Researcher: The target is a DUF5615 domain-containing protein from unclassified Chloroflexota, and the binder is an antibody Fv. Residues are numbered sequentially along each chain.
Target sequence: MRLLVDEALASDELMARLRTAGHHVETTEKGVLDAAVWRYAQETELTVLTGNAGDFMAEAQRTPDHHGLLVVYGERDPVKRMRAADIAGAVEHVREVCGEVLRGARLALNEWRHPPDA
Starting binder, heavy-chain then light-chain: VH: QVQLVQSGAEVKKPGASVKVSCKASGYTIDNYFLSWVRQAPGQGIEWMGWILDKYGGINYAQKVQGRVTMTTDRSTSTAYMDLRSLRSDDTAVYYCARGRNNKKHPLEPDIGMGVWGQGTTVTVSS VL: DVVMTQSPLSLPVTLGQPASISCRSSQSLLESNGNIYLNWFQQRPGQSPRRLIYKVSNRDSGVPDRFSGSGSGTDFTLKISRVEAEDVGFYYCMQIYGMRATFGGGTKVEIK

Predicted starting complex, target first:
């Protein structure tokens, strides 16, 4: 997939795992406004991967044909908390089911931790 | 057998809202892509979006973004499409359709609409 | 969004003769996995649509073998080898690309 990982989520481990899985992965510098991050993603056809749904939800609503929004939500239960390996695995499961291009789709990655099964 | 049974016909005034239901049997409703489409009288078919509720997935078509909300209720095995701020050009037959093909091809897109509801006529007039 | 252009708009055919319906996309439908997700639907008068063909050329269960699909890139065709009376109705192509769908404008098949 072609991903723009929000700076706050972009750990060295996460970025390495995503690149090893064959994804094109970018991130932004600190202090870049969310609106600018979102605009860049649409101009370059990147799917946004963020831990902050609130900042990008309004942008997605204004951009119905966007290139995808993958959200990692905070978990109260530490066992359910998404680590870099869990996030990378969830991205792989999304790719397996939905493919490489996600026009207009919003997904909660927490729900993709395990492979979808029939 | 997999079946999708929709709610009955609706007549609405401009500016109102409509909520169409789609009751599923023979499968777990939130485990599959569920698409909504509509067909205006004498016109072709227009895709409105899909929901994949178990996996937190949503996608709305551009023409209806901001006016539509798609939800499921697993306890009643029912999906809902809520369309707000109705206009006369929202007059159509509305369909729900399930996308999943089969288990043999898990990497195929599941929004292919292999199983359809019977349709719900929504008329928007003053 | 991908635009699907369907032709002809109306197709009067003689019973027992072949029919051919064309659908063209505004861009390539080839996904990164090498697949093309183009479906064909039949809508008989007063009925819900029914899927005939998925992924360009695969017939759904219970679809007669007189229906076949073909195509690649941007050009796709539905063929009915011998039209029967029950084939009257509307036919639609639908594309899926990037998890978004659009339909062609439809083709009315009728017996002349």
């Amino acid at each position: 997939m072609r991903l723009l990982v929000d700076e706050a989520l972009a750990s060295d481990e996460l970025m390495a795992r995503l690149r090893t899985a064959g994804h094109h992965v970018e991130t932004t510098e600190k202090g870049v406004l969310d609106a600018a991050v979102w605009r860049y993603a649409q101009e370059t056809e990147l799917t946004v991967l963020t831990g902050n749904a609130g900042d990008f939800m309004a942008e997605a609503q204004r951009t119905p044909d966007h290139h995808g929004l993958l959200v990692v939500y905070g978990e109260r239960d530490p066992v359910k908390r998404m680590r870099a390996a869990d996030i990378a695995g969830a991205v792989e499961h999304v790719r397996e089911v939905c493919g490489e291009v996600l026009r207009g789709a919003r997904l909660a990655l927490n729900e993709w931790r395990h492979p979808p099964d029939a | 057998q997999v079946q999708l049974v929709q709610s009955g016909a609706e007549v609405k005034k401009p500016g109102a809202s409509v909520k169409v239901s789609c009751k599923a049997s023979g499968y777990t409703i939130d485990n599959y892509f569920l698409s909504w489409v509509r067909q205006a009288p004498g016109q072709g078919i227009e895709w409105m979006g899909w929901i994949l509720d178990k996996y937190g997935g949503i996608n709305y078509a551009q023409k209806v973004q901001g006016r539509v909300t798609m939800t499921t209720d697993r306890s009643t095995s029912t999906a809902y499409m809520d369309l707000r701020s109705l206009r006369s050009d929202d007059t159509a037959v509305y369909y729900c359709a399930r996308g999943r093909n089969n288990k043999k091809h898990p990497l195929e897109p599941d929004i292919g609409m292999g199983v359809w509801g019977q349709g719900t006529t929504v008329t928007v007039s003053s | 969004d991908v635009v699907m252009t369907q032709s002809p708009l109306s197709l009067p055919v003689t019973l027992g003769q072949p029919a051919s319906i064309s659908c063209r996309s505004s861009q390539s439908l080839l996904e990164s996995n090498g697949n093309i997700y183009l479906n064909w639907f039949q809508q008989r008068p007063g009925q819900s649509p029914r899927r005939l063909i998925y992924k360009v050329s695969n017939r759904d269960s219970g679809v007669p073998d007189r229906f076949s699909g073909s195509g690649s890139g941007t050009d796709f065709t539905l063929k009915i080898s011998r039209v029967e009376a029950e084939d009257v109705g509307f036919y639609y192509c639908m594309q899926i690309y990037g998890m978004r769908a659009t339909f062609g404008g439809g083709t009315k098949v009728e017996i002349k």
The structures and all effects on binding discussed here are computed, not measured.

Researcher: Trial 1 pairs heavy-chain Y55→K with light-chain E31→R. Y55 packs against target E111, W112 and P116, and its backbone H-bonds to W112. E31 has no lasting contact. Would the pair help or hurt the interaction with the target?

Modeller: Help, by prediction. The working design now carries both substitutions. The binder shifts: K55 moves to target Y73, while R31 packs along E96, V97 and C98 and its side chain H-bonds to the backbone of V97. A positive side chain plausibly suits the ground near acidic E96 better than E31 did, though the two substitutions can't be separated.

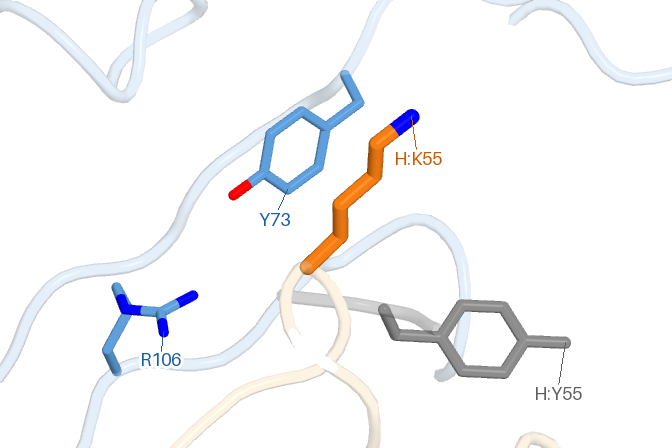
Heavy-chain Y55→K, old side chain gray and new one orange, with target Y73 and R106 in blue; the old binder is laid onto the new pose. The close-ups each come from a single predicted structure, whose polar contacts are dashed; some don't hold up in repeat predictions, and the text doesn't count them.

Researcher: Trial 2 takes light-chain Y97→F and G98→R. Y97 packs on target G99 and its side chain H-bonds to the backbone of E100; G98 pairs backbone to backbone with C98. Relative to the working design, would this raise or lower binding?

Modeller: Lower it, most likely, so neither is kept. F97 has no lasting contact, and R98 packs on target C98 and G99 without the backbone pairing. Phenylalanine lacks tyrosine's hydroxyl, which may be part of the cost.

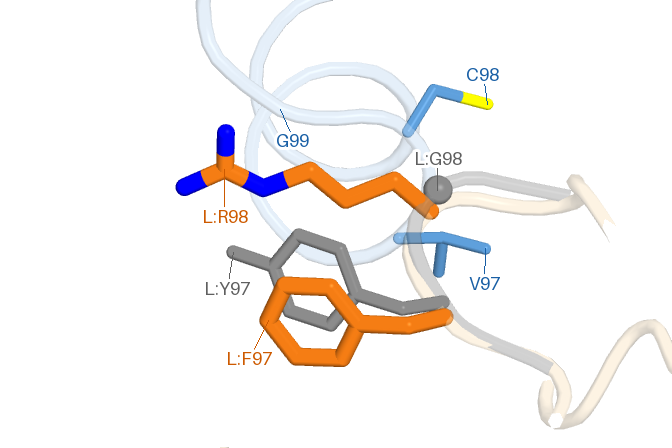
Light-chain Y97→F and G98→R near target V97, C98 and G99, with the old binder laid onto the new pose.

Researcher: Trial 3 combines heavy-chain G56→A and E108→G with light-chain Y97→F. G56 pairs through its backbone with target A108, E108 only grazes V97, and Y97 holds G99 and E100 as before. Does the set damage binding?

Modeller: It does; predicted binding suffers badly, and the working design stands. The model can't place this version reliably, so there are no new contacts to interpret. Losing the tyrosine hydroxyl again may contribute, but three substitutions arrived together.

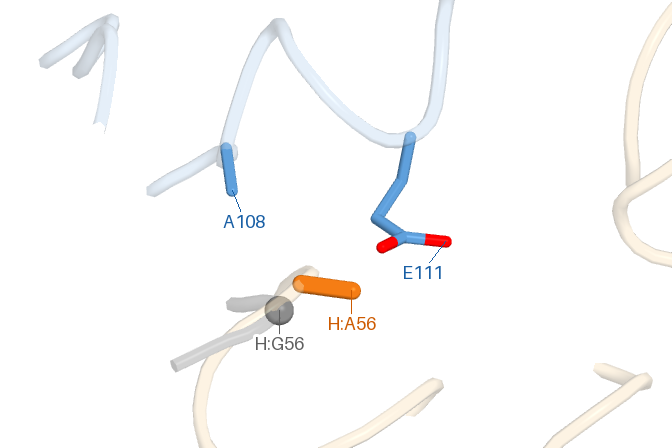
Heavy-chain G56→A near target A108 and E111.

Researcher: Trial 4 is a single substitution, light-chain G98→D, at the residue whose backbone pairs with target C98. Would it strengthen how the binder grips the target?

Modeller: No, predicted binding stays roughly where it was, and G98 remains. The binder shifts, so D98 packs on target V101 and R103 and pairs backbone to backbone with R103. An acid beside R103 makes sense by charge, but contacts elsewhere are both gained and lost: heavy-chain W50 reaches A105, for instance, while heavy-chain P106 lets go of H93.

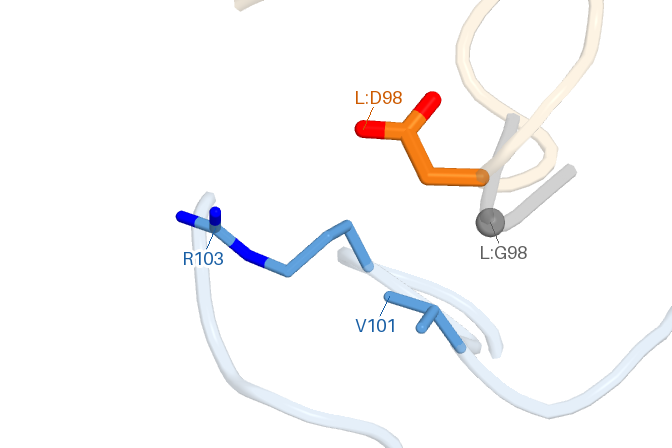
Light-chain G98→D near target V101 and R103, with the old binder laid onto the new pose.

Researcher: Trial 5 brings heavy-chain N59→R with light-chain S32→K and N33→G. The N59 side chain H-bonds to the backbone of target R103 and packs on G104 and A105. S32 is only marginally near E96, while N33 packs on E96 and its side chain H-bonds to the backbone there. Stronger binder, weaker binder, or no change?

Modeller: Weaker binder, by prediction; none is adopted. R59 does well on paper, its side chain H-bonding to the backbone of target C98, V101 and R103. K32 gains little, and G33 touches nothing lastingly. Glycine has no side chain to replace asparagine's polar contact, a possible cause that the trial can't isolate.

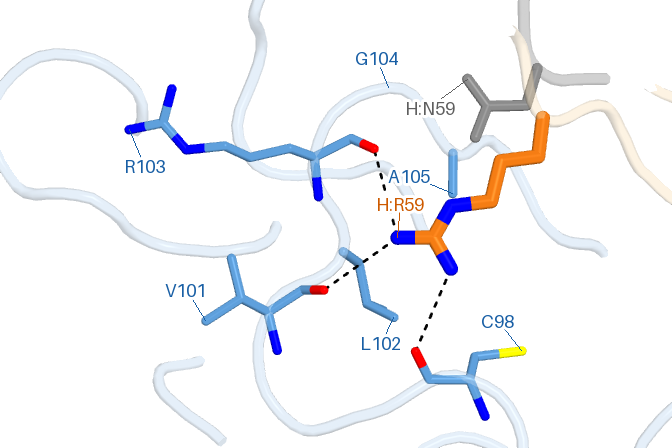
Heavy-chain N59→R near target C98, V101, L102, R103, G104 and A105.

Researcher: Trial 6 is heavy-chain P106→D alone. P106 packs on target P115, and its backbone H-bonds to H93. In what direction, if any, would this move binding?

Modeller: Upward, by prediction, and D106 joins the working design. Yet D106 has no lasting contact with the target, so the contacts don't explain the gain.

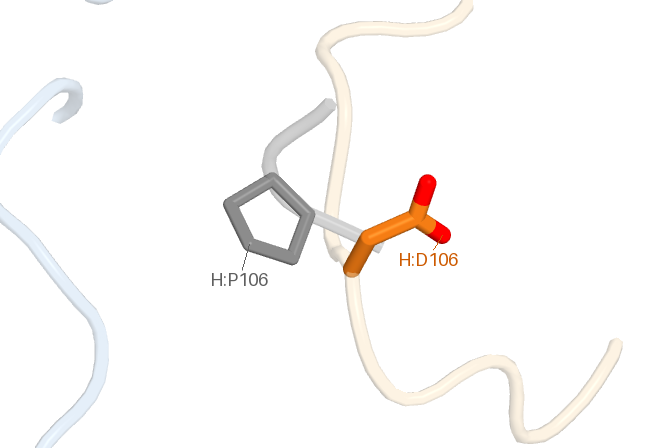
Heavy-chain P106→D, with the old binder laid onto the new pose; no target residue is close enough to be drawn.

Researcher: Trial 7 is heavy-chain I58→R. I58 pairs backbone to backbone with target R106 and packs on it. Help or hurt?

Modeller: Hurt, and the predicted loss is large. I58 stays. The model gives no dependable placement for the new version. A likely reason is charge: the substitution sets one arginine against another.

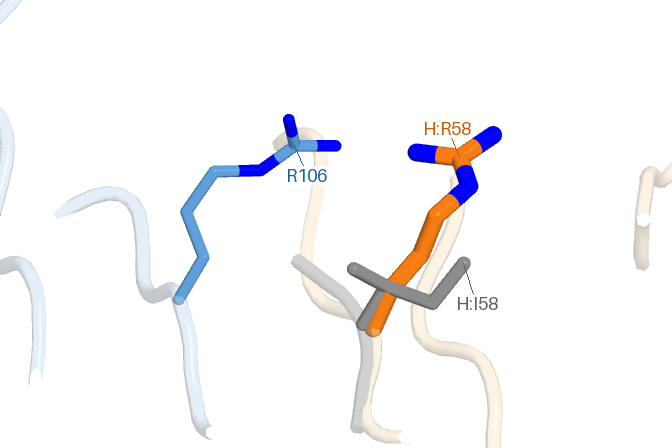
Heavy-chain I58→R near target R106.

Researcher: Trial 8 joins heavy-chain N31→E and P109→L with light-chain G98→D. N31 has no lasting contact, P109 packs on target W112, and G98 pairs with the backbone of C98. Would binding be expected to rise or fall against the working design?

Modeller: Neither; it would likely be about unchanged, so none of the three is kept. E31 still touches nothing lastingly, and L109 only brushes target V97. D98 packs on V101 and R103, pairs with the backbone of R103 and forms a salt bridge to it. That favorable charge pairing may be offset by contacts lost elsewhere, including light-chain R31 on E96.

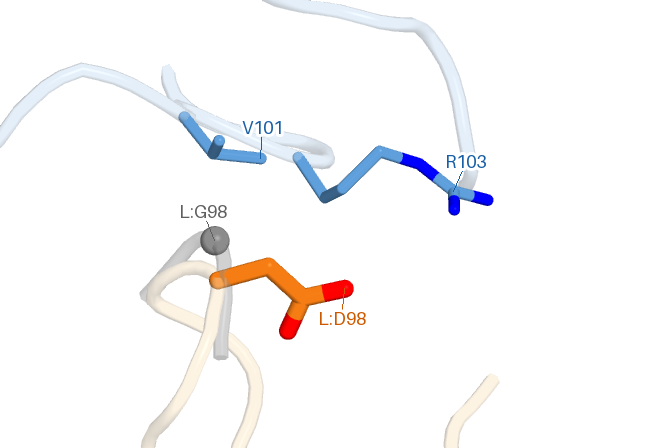
Light-chain G98→D near target V101 and R103, with the old binder laid onto the new pose.

Researcher: Trial 9 has light-chain S32→V and Y97→W. S32 lies loosely by target E92, R95 and E96; Y97 packs on G99, with its side chain H-bonded to the backbone of E100. Does this damage binding?

Modeller: It does, severely, by prediction, and both original residues stay. V32 packs on target E96, but W97 merely skims C98, and light-chain R31 loses its packing on E96 and V97. Tryptophan is larger than tyrosine and may not fit here, though S32→V could share the blame.

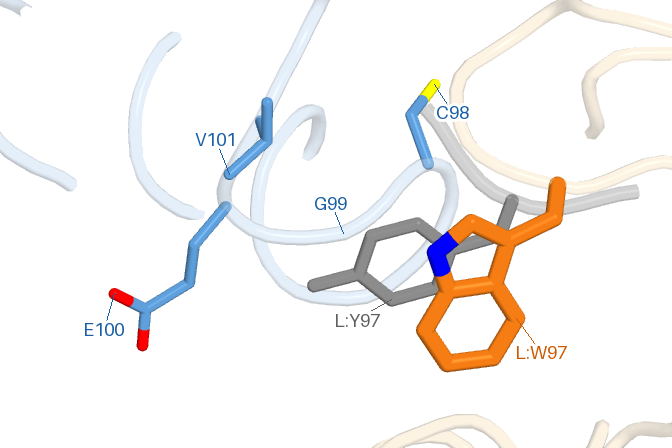
Light-chain Y97→W near target C98, G99, E100 and V101.

Researcher: Trial 10 groups heavy-chain P109→L with light-chain Y37→M and G98→D. P109 packs on target W112, Y37 packs on V97, and G98 pairs with the backbone of C98. Would these strengthen the grip?

Modeller: Yes, predicted binding strengthens, and all three enter the working design. D98 again packs on target V101 and R103 and pairs with the backbone of R103, while L109 and M37 have no lasting contact. In the shifted pose, heavy-chain W50 packs on A105, L52 packs on W112, and the K55 backbone pairs with A108. The acid beside R103 is a plausible contributor, but it made little difference alone in trial 4, so the credit stays with the group.

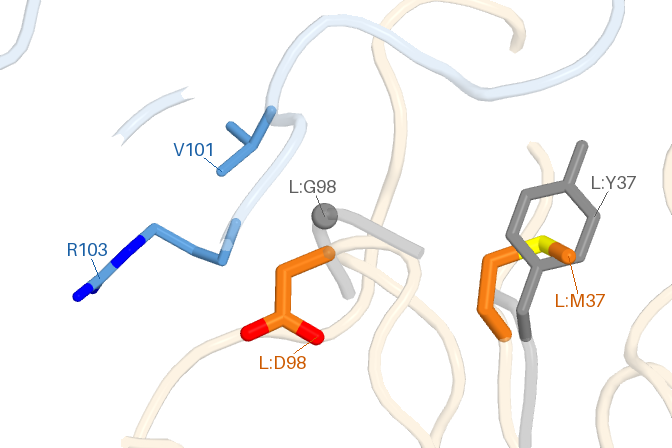
Light-chain G98→D and Y37→M near target V101 and R103, with the old binder laid onto the new pose.

Researcher: Trial 11 is light-chain R31→I. The R31 side chain now H-bonds to the backbone of target V97 and C98 and packs on C98 and G99. Which bin: stronger, weaker, or no change?

Modeller: Weaker binder, by prediction; R31 stays. I31 keeps only the packing on target G99. Isoleucine's side chain can't H-bond, which probably accounts for much of the loss.

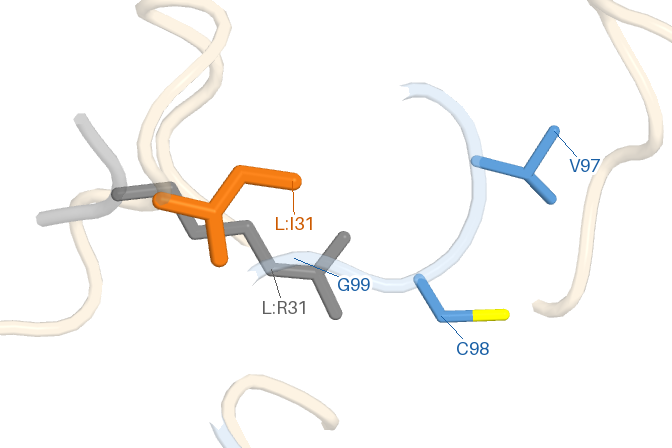
Light-chain R31→I near target V97, C98 and G99.

Researcher: Trial 12 pairs heavy-chain K55→R with light-chain R31→Q. K55 pairs through its backbone with target A108, its side chain H-bonds to the backbone of E111, and it packs on E111 and W112. R31 holds V97, C98 and G99 as before. Which way does binding move?

Modeller: Downward, by prediction, so both are dropped. R55 gains salt bridges to target E75 and E111 but loses the backbone pairing with A108. Q31 keeps an H-bond to the backbone of C98 but not V97. The new charge pairs apparently don't repay what is lost, and the two effects can't be divided.

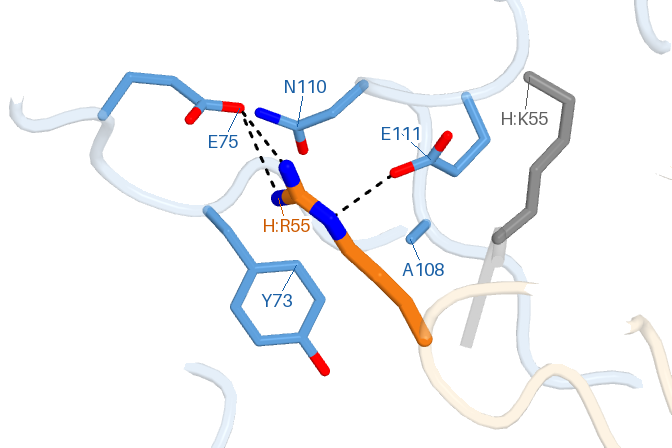
Heavy-chain K55→R near target Y73, E75, A108, N110 and E111, with the old binder laid onto the new pose.

Researcher: Trial 13 changes two light-chain residues, R31→T and D98→L. R31 has the same contacts as before, and D98 packs on target V101 and R103 and pairs with the backbone of R103. Help or hurt?

Modeller: Hurt, by a wide margin in the predictions; R31 and D98 stay. No trustworthy placement emerges, so new contacts can't be read. Leucine does remove the negative charge beside target R103, a probable cost alongside the loss of R31.

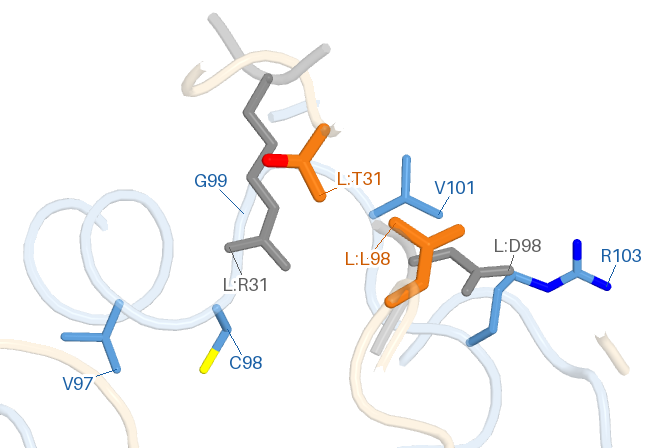
Light-chain R31→T and D98→L near target V97, C98, G99, V101 and R103.

Researcher: Trial 14 is light-chain R100→S. The R100 side chain H-bonds to the backbone of target P64 and R103, and it packs on R103. Would binding go up or down against the working design?

Modeller: Neither; predicted binding is about unchanged, and R100 is retained. S100 hardly meets target R103. Light-chain D1 forms a salt bridge with R103 instead, which may compensate, although it also sits near the like charge of D65.

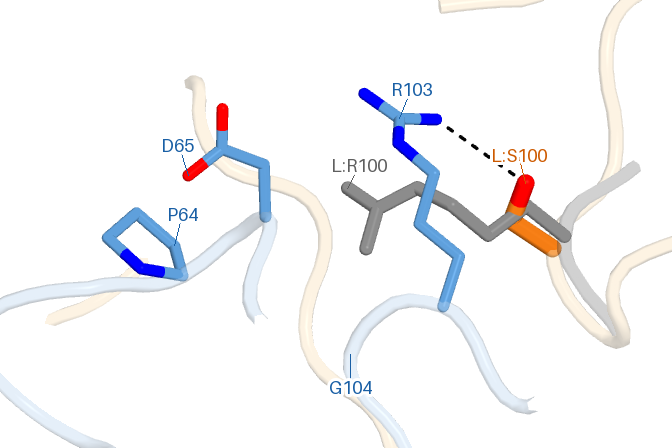
Light-chain R100→S near target P64, D65, R103 and G104.

Researcher: Trial 15 is heavy-chain G57→N, at a glycine lying lightly against target R106 and L107. Does it damage binding?

Modeller: It does; predicted binding suffers, and G57 stays. N57 packs on target L107, its side chain H-bonds to the backbone of A108, and it H-bonds to W112. But neighboring K55 loses its backbone pairing with A108 and its hold on E111. The larger side chain probably disturbs more than it adds.

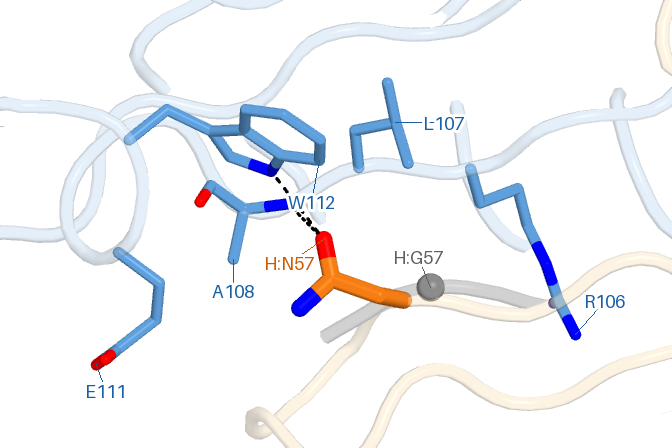
Heavy-chain G57→N near target R106, L107, A108, E111 and W112.

Researcher: Trial 16 combines heavy-chain K55→M and L107→R with light-chain Y97→D. K55 holds target A108, E111 and W112 as before, L107 packs on P116, and Y97 packs on V101. Does the grip strengthen?

Modeller: No, it weakens greatly in the predictions, and none is kept. M55 holds only target W112, by packing and a backbone H-bond; R107 moves to E96; D97 has no lasting contact. Methionine can't replace lysine's charge, and aspartate isn't aromatic, but the shares are unknown.

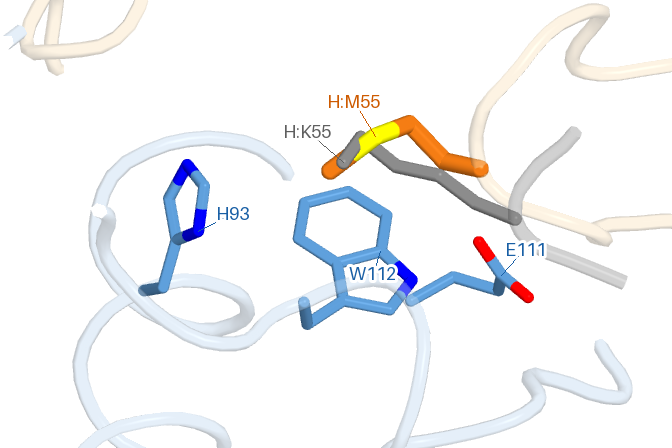
Heavy-chain K55→M near target H93, E111 and W112.

Researcher: Trial 17 is heavy-chain K104→I, at a residue with no lasting target contact. Stronger, weaker, or no change?

Modeller: Weaker binder, by prediction, so K104 stays. I104 also touches nothing lastingly. Light-chain R100 loses its H-bond to the backbone of target R103, but trial 14 removes that H-bond too without a clear penalty, so the contacts don't really explain this result.

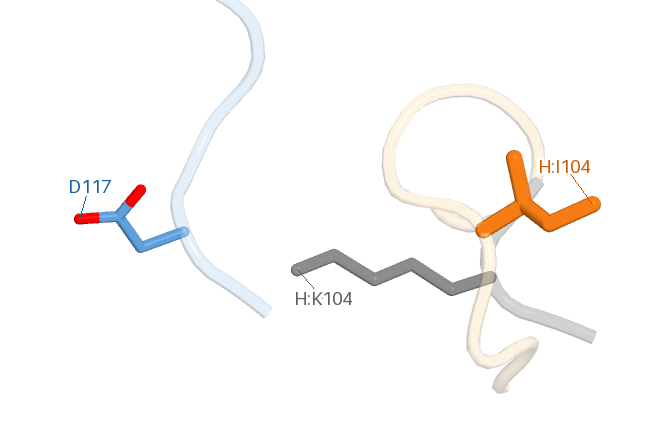
Heavy-chain K104→I near target D117.

Researcher: Which design is best overall, and what does it carry?

Modeller: The working design left after trial 10, predicted to bind far better than the start. It carries heavy-chain Y55→K, P106→D and P109→L, and light-chain E31→R, Y37→M and G98→D.
Final binder, heavy-chain then light-chain: VH: QVQLVQSGAEVKKPGASVKVSCKASGYTIDNYFLSWVRQAPGQGIEWMGWILDKKGGINYAQKVQGRVTMTTDRSTSTAYMDLRSLRSDDTAVYYCARGRNNKKHDLELDIGMGVWGQGTTVTVSS VL: DVVMTQSPLSLPVTLGQPASISCRSSQSLLRSNGNIMLNWFQQRPGQSPRRLIYKVSNRDSGVPDRFSGSGSGTDFTLKISRVEAEDVGFYYCMQIYDMRATFGGGTKVEIK

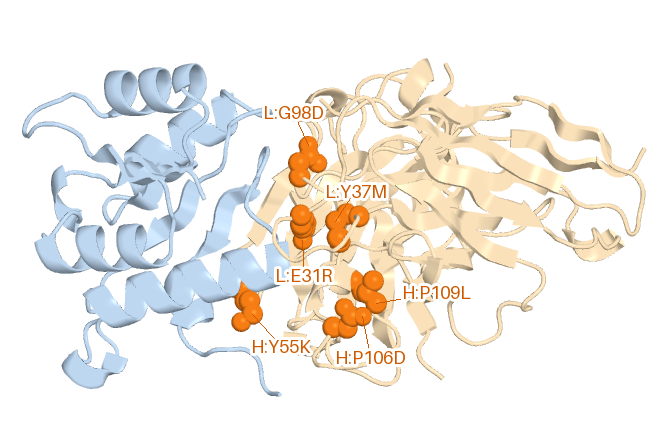
The whole final complex, target pale blue and binder pale orange, with the side chains that differ from the start as orange spheres.

Researcher: What does this target want from a binder?

Modeller: The predictions favor these choices.

On the light-chain, position 31 wants arginine, whose side chain H-bonds to the backbone of target V97 and C98. Isoleucine alone weakens binding there, and glutamine and threonine fare badly in company. Position 98 favors aspartate beside target R103; arginine and leucine both appear in losing sets, though aspartate alone changes little. Tyrosine is the safest choice at 97, since phenylalanine, tryptophan and aspartate appear only in losing sets, never tested alone. Position 100 tolerates serine, so even a well-connected arginine can be dispensable.

On the heavy-chain, position 58 wants an uncharged, greasy residue against target R106, and arginine should be avoided. Position 57 wants glycine, as asparagine unsettles its neighbor. Lysine looks best at 55, with arginine and methionine both in losing sets. W50 and L52, untested, pack on target A105 and W112 and are sensible to keep. Aspartate at 106 and lysine at 104 are favored for reasons the contacts don't show.

More broadly, a new contact is worth little if it costs established ones: R55 and N57 both gain H-bonds or salt bridges in designs predicted to bind less well.